Scientist: A loop phenylalanine stands out at this site on RlpA, a probable bacterial endolytic peptidoglycan transglycosylase.

The target sequence is: MRFFVLALVVGLTGCRTTRGSGDGLGEGLASFYGKELHGRPTASGEPFDKEAFTAAHRTLPFGACVLVTVLASGATVEVRVNDRGPFVAGRIIDVSEAAARTLGFIDAGVARVRLRRCD

The starting minibinder is: DEEARRARDEVFGMMRQLFALVARKGNPELLRRAEEAERRFEELVRNAGDPERYRRFYRRLLRLYERIARQ

Co-folded model of the target and the binder:
Amino acid sequence: MRFFVLALVVGLTGCRTTRGSGDGLGEGLASFYGKELHGRPTASGEPFDKEAFTAAHRTLPFGACVLVTVLASGATVEVRVNDRGPFVAGRIIDVSEAAARTLGFIDAGVARVRLRRCD
Amino acid sequence: DEEARRARDEVFGMMRQLFALVARKGNPELLRRAEEAERRFEELVRNAGDPERYRRFYRRLLRLYERIARQ
Repeated sequence: MRFFVLALVVGLTGCRTTRGSGDGLGEGLASFYGKELHGRPTASGEPFDKEAFTAAHRTLPFGACVLVTVLASGATVEVRVNDRGPFVAGRIIDVSEAAARTLGFIDAGVARVRLRRCD
Repeated sequence: DEEARRARDEVFGMMRQLFALVARKGNPELLRRAEEAERRFEELVRNAGDPERYRRFYRRLLRLYERIARQ
């Protein structure tokens, strides 16, 4: 995708705060698992539960806690990584249906988000 | 070992895309095909598949995905 093709310099737009820049996991698109995936295997071996607050990430260890913040609204949720992917350019996380509902982007299907490790 | 894990993880991602596509089509026959692919993948994982086996499986899934997407 060509969104923000300009490689954002470390210290991303809007993330160029004078503090806290070293623990970011980046910004990009989030989508969510459809209900049709409920009960299907994940890469961690844990079945996907559409009501659990979980996510897929390309490289974070299973069990990692991630804060997902929707850039437009500031809505934030914690998710636990239990799966791998997405492997689509520009998409950096897929969250459970429950997480997407809490974040408020079910109807849109995608949202721009910022990721951080939980403390 | 890590190479095999990465290749396996990509198959998990492709499986998710396949199930999402099949759900959009709404055809029970396509769902059964996706479930068969899932069972074969689970067998590959149980048998400690190597990177080449995972990549071959990925390519088969991608071909299936593309055929379904054209329907």

Colleague: That is target F87. All structures and binding outcomes here are computed by a model, not measured.

Scientist: The first binder mutant is L62M, in helix 3, where L62 has no lasting target contact. Would it bind any differently from the start?

Colleague: No, essentially no differently, as predicted. Methionine makes no lasting contact either, so the start remains our baseline, the design to beat.

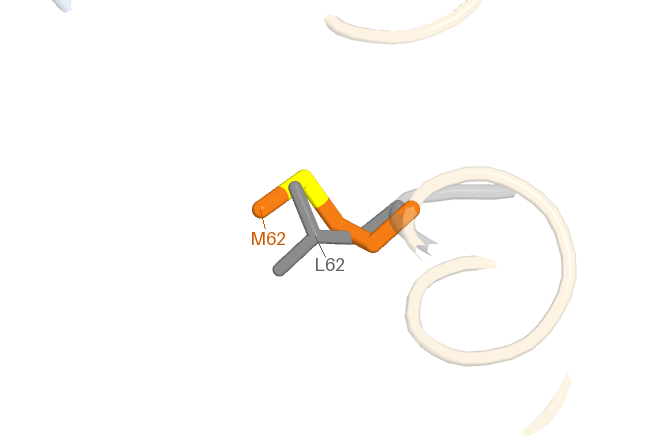
L62M, with the old side chain gray and the new orange; target residues, otherwise blue, are too distant to appear. Each close-up shows one of several predicted models, with close polar atoms joined by dashes; the text goes by what most predictions agree on, which may be fewer bonds.

Scientist: In helix 1, binder Q17 only grazes target V88. Is Q17E likely to harm binding?

Colleague: No, a large benefit is predicted, and it becomes the baseline. Glutamate forms a salt bridge with target R91, which apparently outweighs the like charge of nearby target D94.

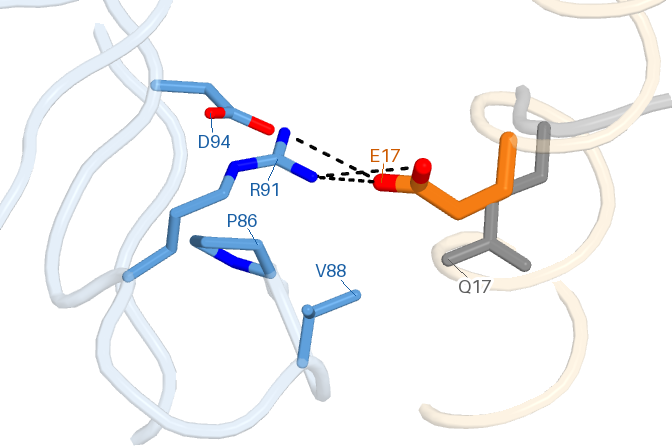
Q17E beside target P86, V88, R91 and D94.

Scientist: Binder F12 rests on target P41, T42 and A43. Binder R16 lies against target Y33 and L37, pairs with D83 and hydrogen-bonds to the R84 backbone. Does F12Q+R16M+E17L, also replacing the partner of target R91, favour binding or disfavour it?

Colleague: It strongly disfavours it in the model, which finds no reliable pose. Losing aromatic packing and salt bridges together may be too much.

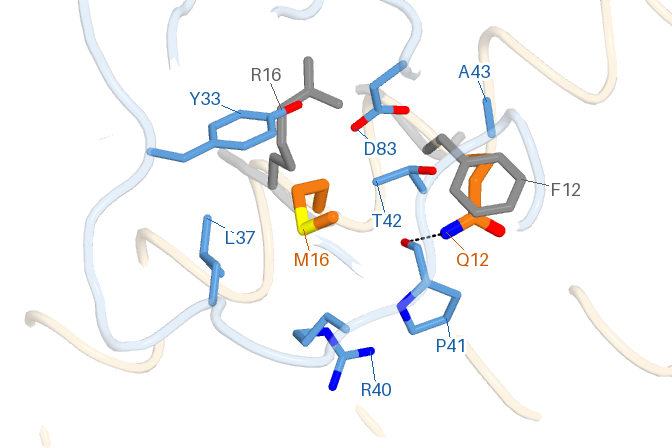
R16M and F12Q near target Y33, L37, P41 and D83.

Scientist: Binder A20 brushes target E36. Would F12Q+R16M+A20G bind differently from the baseline?

Colleague: Yes, more weakly, by prediction. Binder Q12 keeps the ring's neighbours and hydrogen-bonds to the target P41 backbone, while binder M16 meets target Y33, L37, R40 and T42. The pose shifts: binder D9 leaves target R84 for A43 and F62, binder M14 reaches target F87, and binder R8 loses its hydrogen bond to the target A43 backbone. No single change can be blamed.

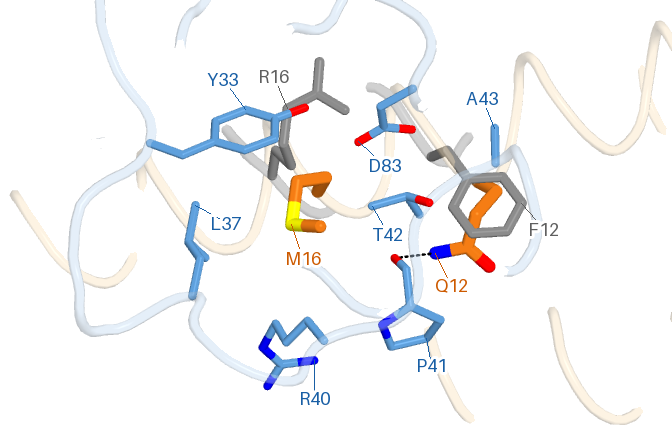
R16M and F12Q with target Y33, L37, R40, P41 and T42.

Scientist: Is F12Q alone, replacing the ring on target P41, T42 and A43, likely to be harmful?

Colleague: Yes, very harmful in the prediction, with no dependable pose. The ring probably supplies a broad nonpolar face for the proline. Why the previous mutant suffers less is unclear.

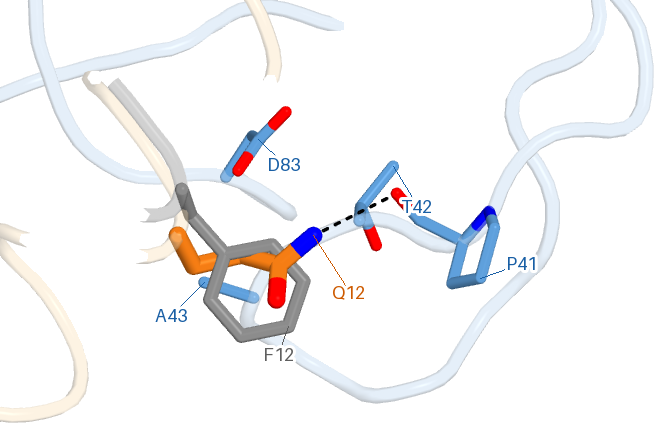
F12Q beside target P41, T42, A43 and D83.

Scientist: Further along helix 1, binder F19 leans on target L37 and R40. Does F12I+F19K, replacing both rings, favour binding or disfavour it?

Colleague: It is predicted to disfavour it greatly. No convincing pose emerges, and either change could be responsible.

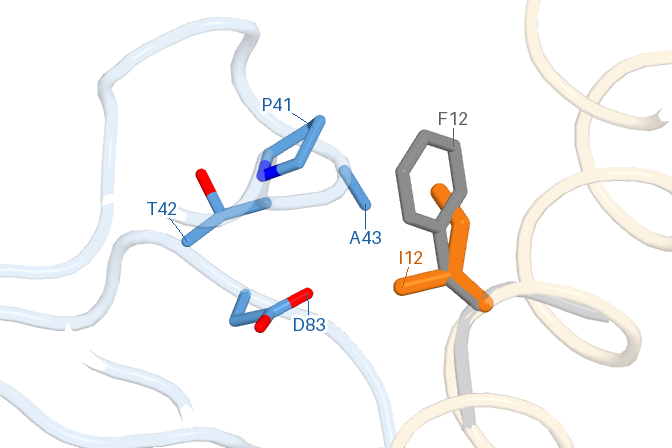
F12I, laid onto the earlier design's pose, near target P41, T42 and A43.

Scientist: Binder A23, late in helix 1, touches target E36. Would A23T alter binding?

Colleague: Yes, weaker binding is expected. Threonine still touches target E36, so the contacts don't explain it, though its branched side chain generally suits helices less than alanine does.

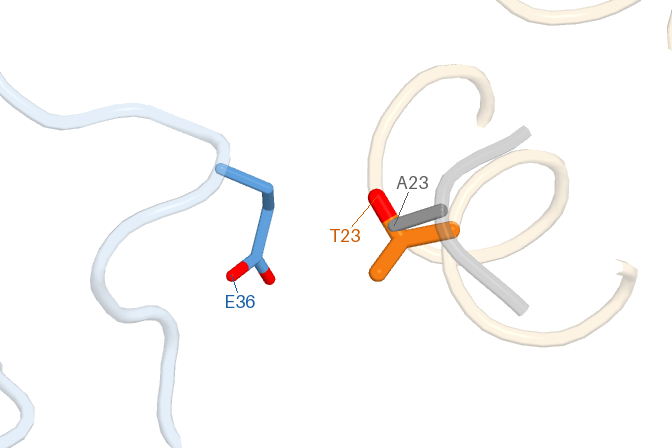
A23T beside target E36.

Scientist: Is F19K alone, at the contact with target L37 and R40, likely to hurt?

Colleague: Yes, the predicted loss is large, and the pose becomes uncertain. Lysine plausibly sacrifices packing while bringing a positive charge close to target R40.

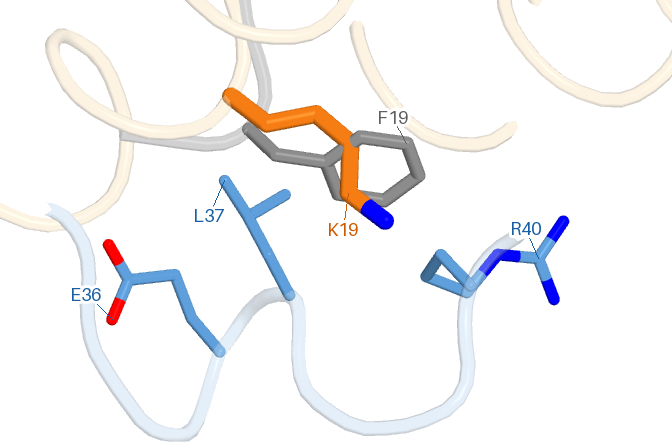
F19K near target E36, L37 and R40.

Scientist: Back at the ring covering target P41, T42 and A43, does F12N favour binding or disfavour it?

Colleague: It sharply disfavours modelled binding, leaving no trustworthy pose. Like glutamine, this polar amide seems a poor substitute for an aromatic face.

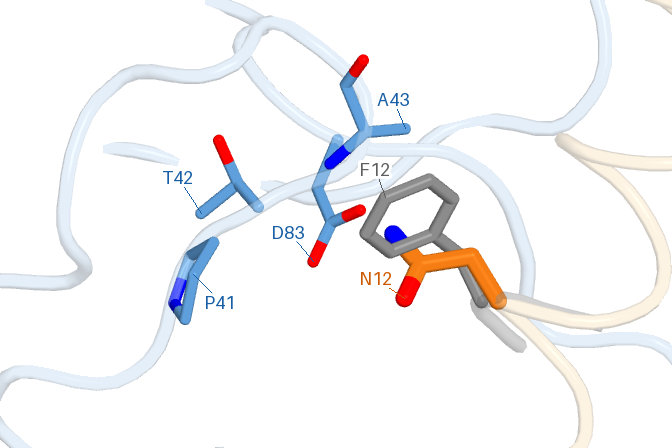
F12N beside target P41, T42, A43 and D83.

Scientist: Binder D9, early in helix 1, lies against target R84 in a salt bridge. Would D9E bind any differently?

Colleague: Yes, far more weakly, the model says. The bridge survives, but binder R8 loses its hydrogen bond to the target A43 backbone. The extra length may disturb the local fit.

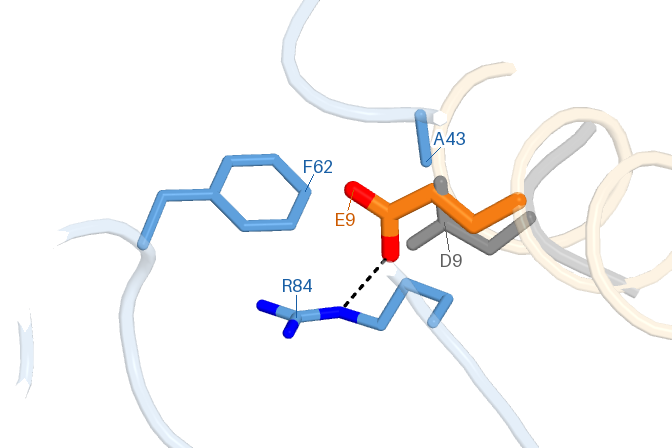
D9E with target A43, F62 and R84.

Scientist: Its neighbour, binder E10, sits against target F87. Is E10N likely to be harmful?

Colleague: Yes, severely so, by prediction. Asparagine still meets target F87, while binder E38 in helix 2 stops packing against target R40. That hardly explains so large a loss.

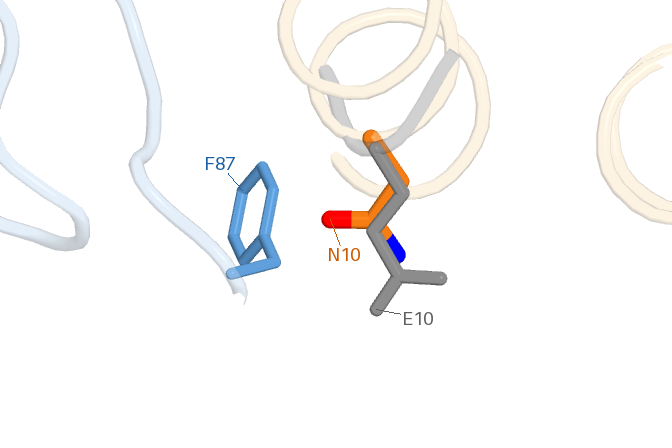
E10N beside target F87.

Scientist: Does A23Y, replacing the alanine against target E36, favour binding or disfavour it?

Colleague: It favours it in the model and joins the baseline. Tyrosine reaches target K35 as well as E36, probably covering surface that alanine and threonine cannot.

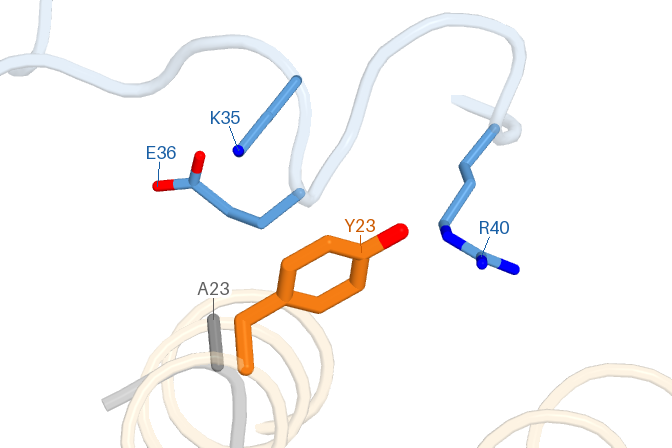
A23Y with target K35, E36 and R40.

Scientist: Would F12Y, at the patch formed by target P41, T42 and A43, change binding?

Colleague: No, hardly at all in the prediction, so the baseline keeps phenylalanine. Tyrosine makes the same contacts, suggesting that the ring is what matters.

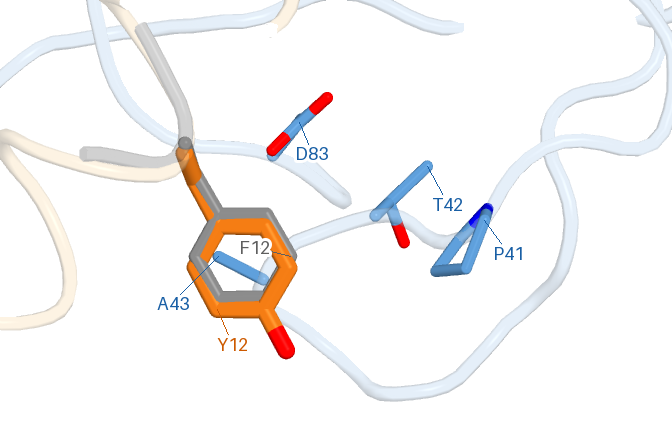
F12Y beside target P41, T42, A43 and D83.

Scientist: Binder A20 now skims target Y33 and E36. Is A20G likely to do harm?

Colleague: No, it is predicted to be neutral, and alanine stays. Glycine just brushes target E36, so the methyl group seems to add little here.

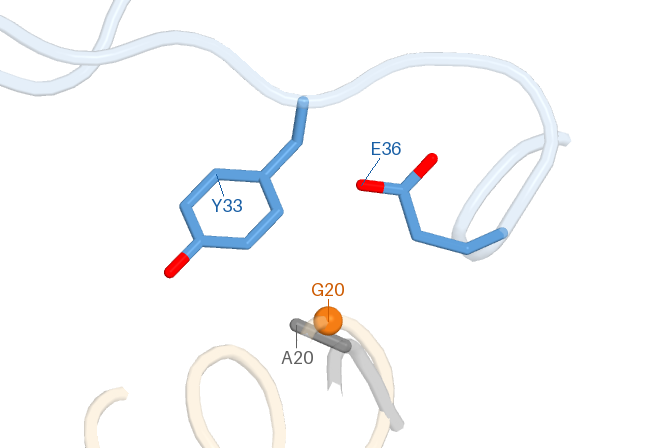
A20G near target Y33 and E36.

Scientist: Binder R16 touches target Y33, L37 and the R84 backbone, and now pairs with both D83 and D94. Binder Y58, in helix 3, has no persistent contact. Does R16M+Y58F favour binding or disfavour it?

Colleague: It favours computed binding, and both changes enter the baseline. Binder M16 nestles against target Y33, L37 and R40, while binder F58 and M14 reach target F87. The pose shifts as it does with F12Q+R16M+A20G: binder D9 trades target R84 for A43 and F62, and binder R8 loses its hydrogen bond. Nonpolar packing may repay the lost salt bridges, but neither change is isolated.

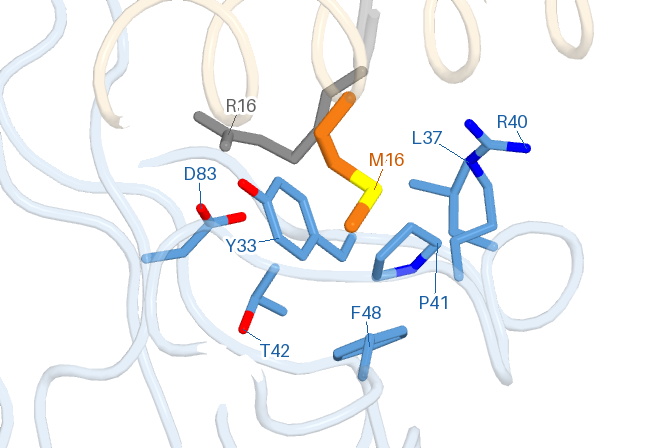
R16M among target Y33, L37, R40, F48 and D83.

Scientist: Binder E17 now touches target P86 and pairs with R91, binder F19 rests on target R40, and binder A20 grazes target L37. Would E17Q+F19V+A20V bind differently?

Colleague: Yes, it is expected to bind more weakly. Binder Q17 meets target P86 and F87, hydrogen-bonding to the latter's backbone. Both valines touch target L37, and binder R24 gains hydrogen bonds to target S31 and F32, but binder Y23 loses its contact with target L37. Perhaps the gains cannot offset a missing ring and two branched residues in a helix.

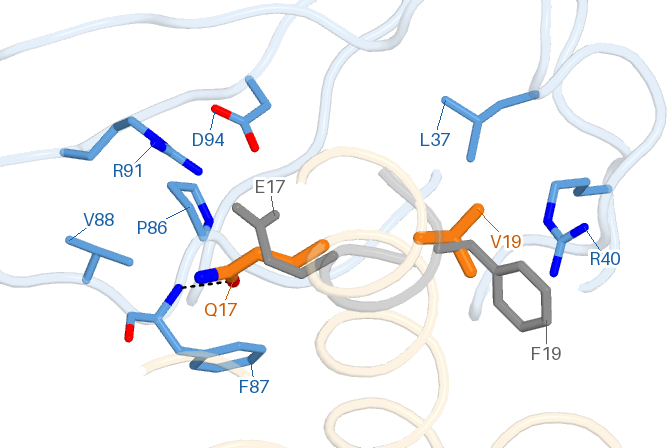
E17Q and F19V with target L37, R40, P86, F87 and R91.

Scientist: Binder E10 and M14 both touch target F87, and binder E17 pairs with target R91. Is E10N+M14L+E17Q likely to be harmful?

Colleague: No, it is predicted to help, and becomes the baseline. All three new residues lie against target F87, binder Q17 hydrogen-bonds to its backbone, and binder A20 settles onto target L37. E10N and glutamine at 17 each fare much worse in the earlier setting, so the shifted pose or the leucine may alter what suits these positions.

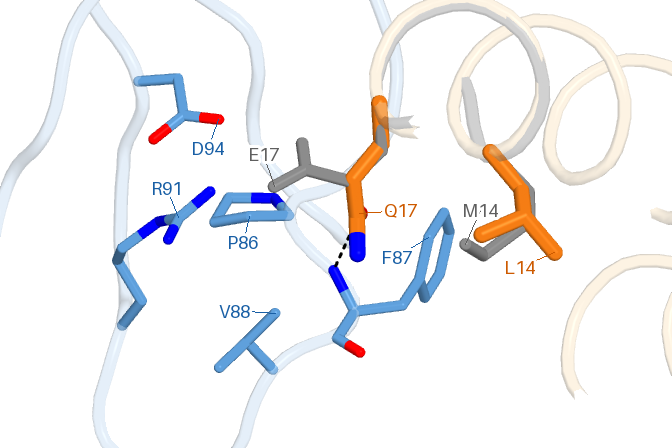
E17Q and M14L near target P86, F87, V88 and R91.

Scientist: Binder G13 lightly touches target D83, R84 and F87, binder Y23 covers target E36 and L37, and binder E38 pairs with target R40. Does G13H+Y23N+E38Y favour binding or disfavour it?

Colleague: It heavily disfavours predicted binding, with no credible pose. Histidine may crowd a tight spot, though the lost ring or salt bridge could also be responsible.

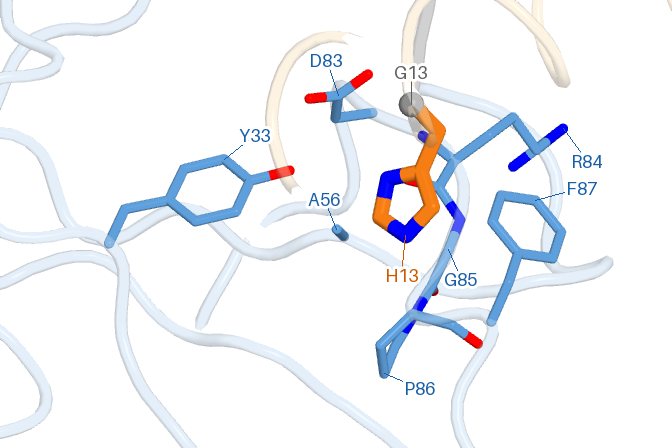
G13H, laid onto the earlier design's pose, among target Y33, D83, R84 and F87.

Scientist: With binder F19 on target R40 and binder A20 on target L37, would F19N+A20I bind any differently?

Colleague: Yes, far more weakly, as modelled. Binder N19 scarcely reaches target L37 and R40. Binder I20 meets target Y33 and L37, and binder Q17 and R24 gain contacts, but these apparently cannot replace the ring. Isoleucine may also share the blame.

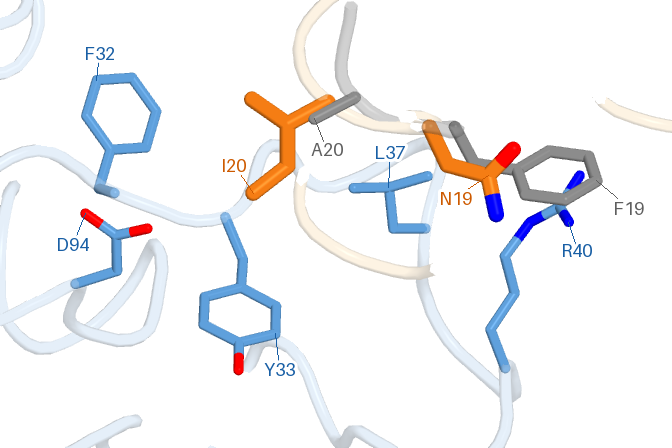
A20I and F19N with target F32, Y33, L37 and R40.

Scientist: Which design is best overall?

Colleague: The one carrying E10N+M14L+R16M+A23Y+Y58F, with position 17 back at glutamine. It is predicted to bind far better than the start, through a confidently modelled interface.

Its sequence is: DEEARRARDNVFGLMMQLFALVYRKGNPELLRRAEEAERRFEELVRNAGDPERYRRFFRRLLRLYERIARQ

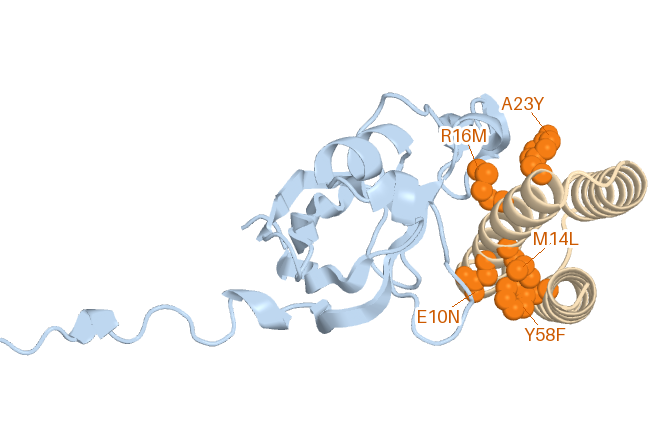
The final complex, with the target pale blue, the binder pale orange and side chains that differ from the start as orange spheres.

Scientist: So what does this target want from a binder?

Colleague: The predictions favour a largely nonpolar face on helix 1. That means phenylalanine or tyrosine at 12 over target P41, T42 and A43, phenylalanine at 19 against target R40, and tyrosine at 23 over target E36 and L37. In the final pose, binder M16 lies against target Y33, L37 and R40, while binder N10, L14, Q17 and F58 gather around target F87, choices supported only in combination. Binder E38 keeps a salt bridge with target R40, and the earlier pose prefers glutamate at 17 opposite target R91.

They argue against polar amides at binder position 12, giving up the ring at 19, threonine at 23 and, in the earlier pose, glutamate at 9 or asparagine alone at 10. Keeping 13 and 20 small looks prudent, although larger residues there appear only alongside other changes.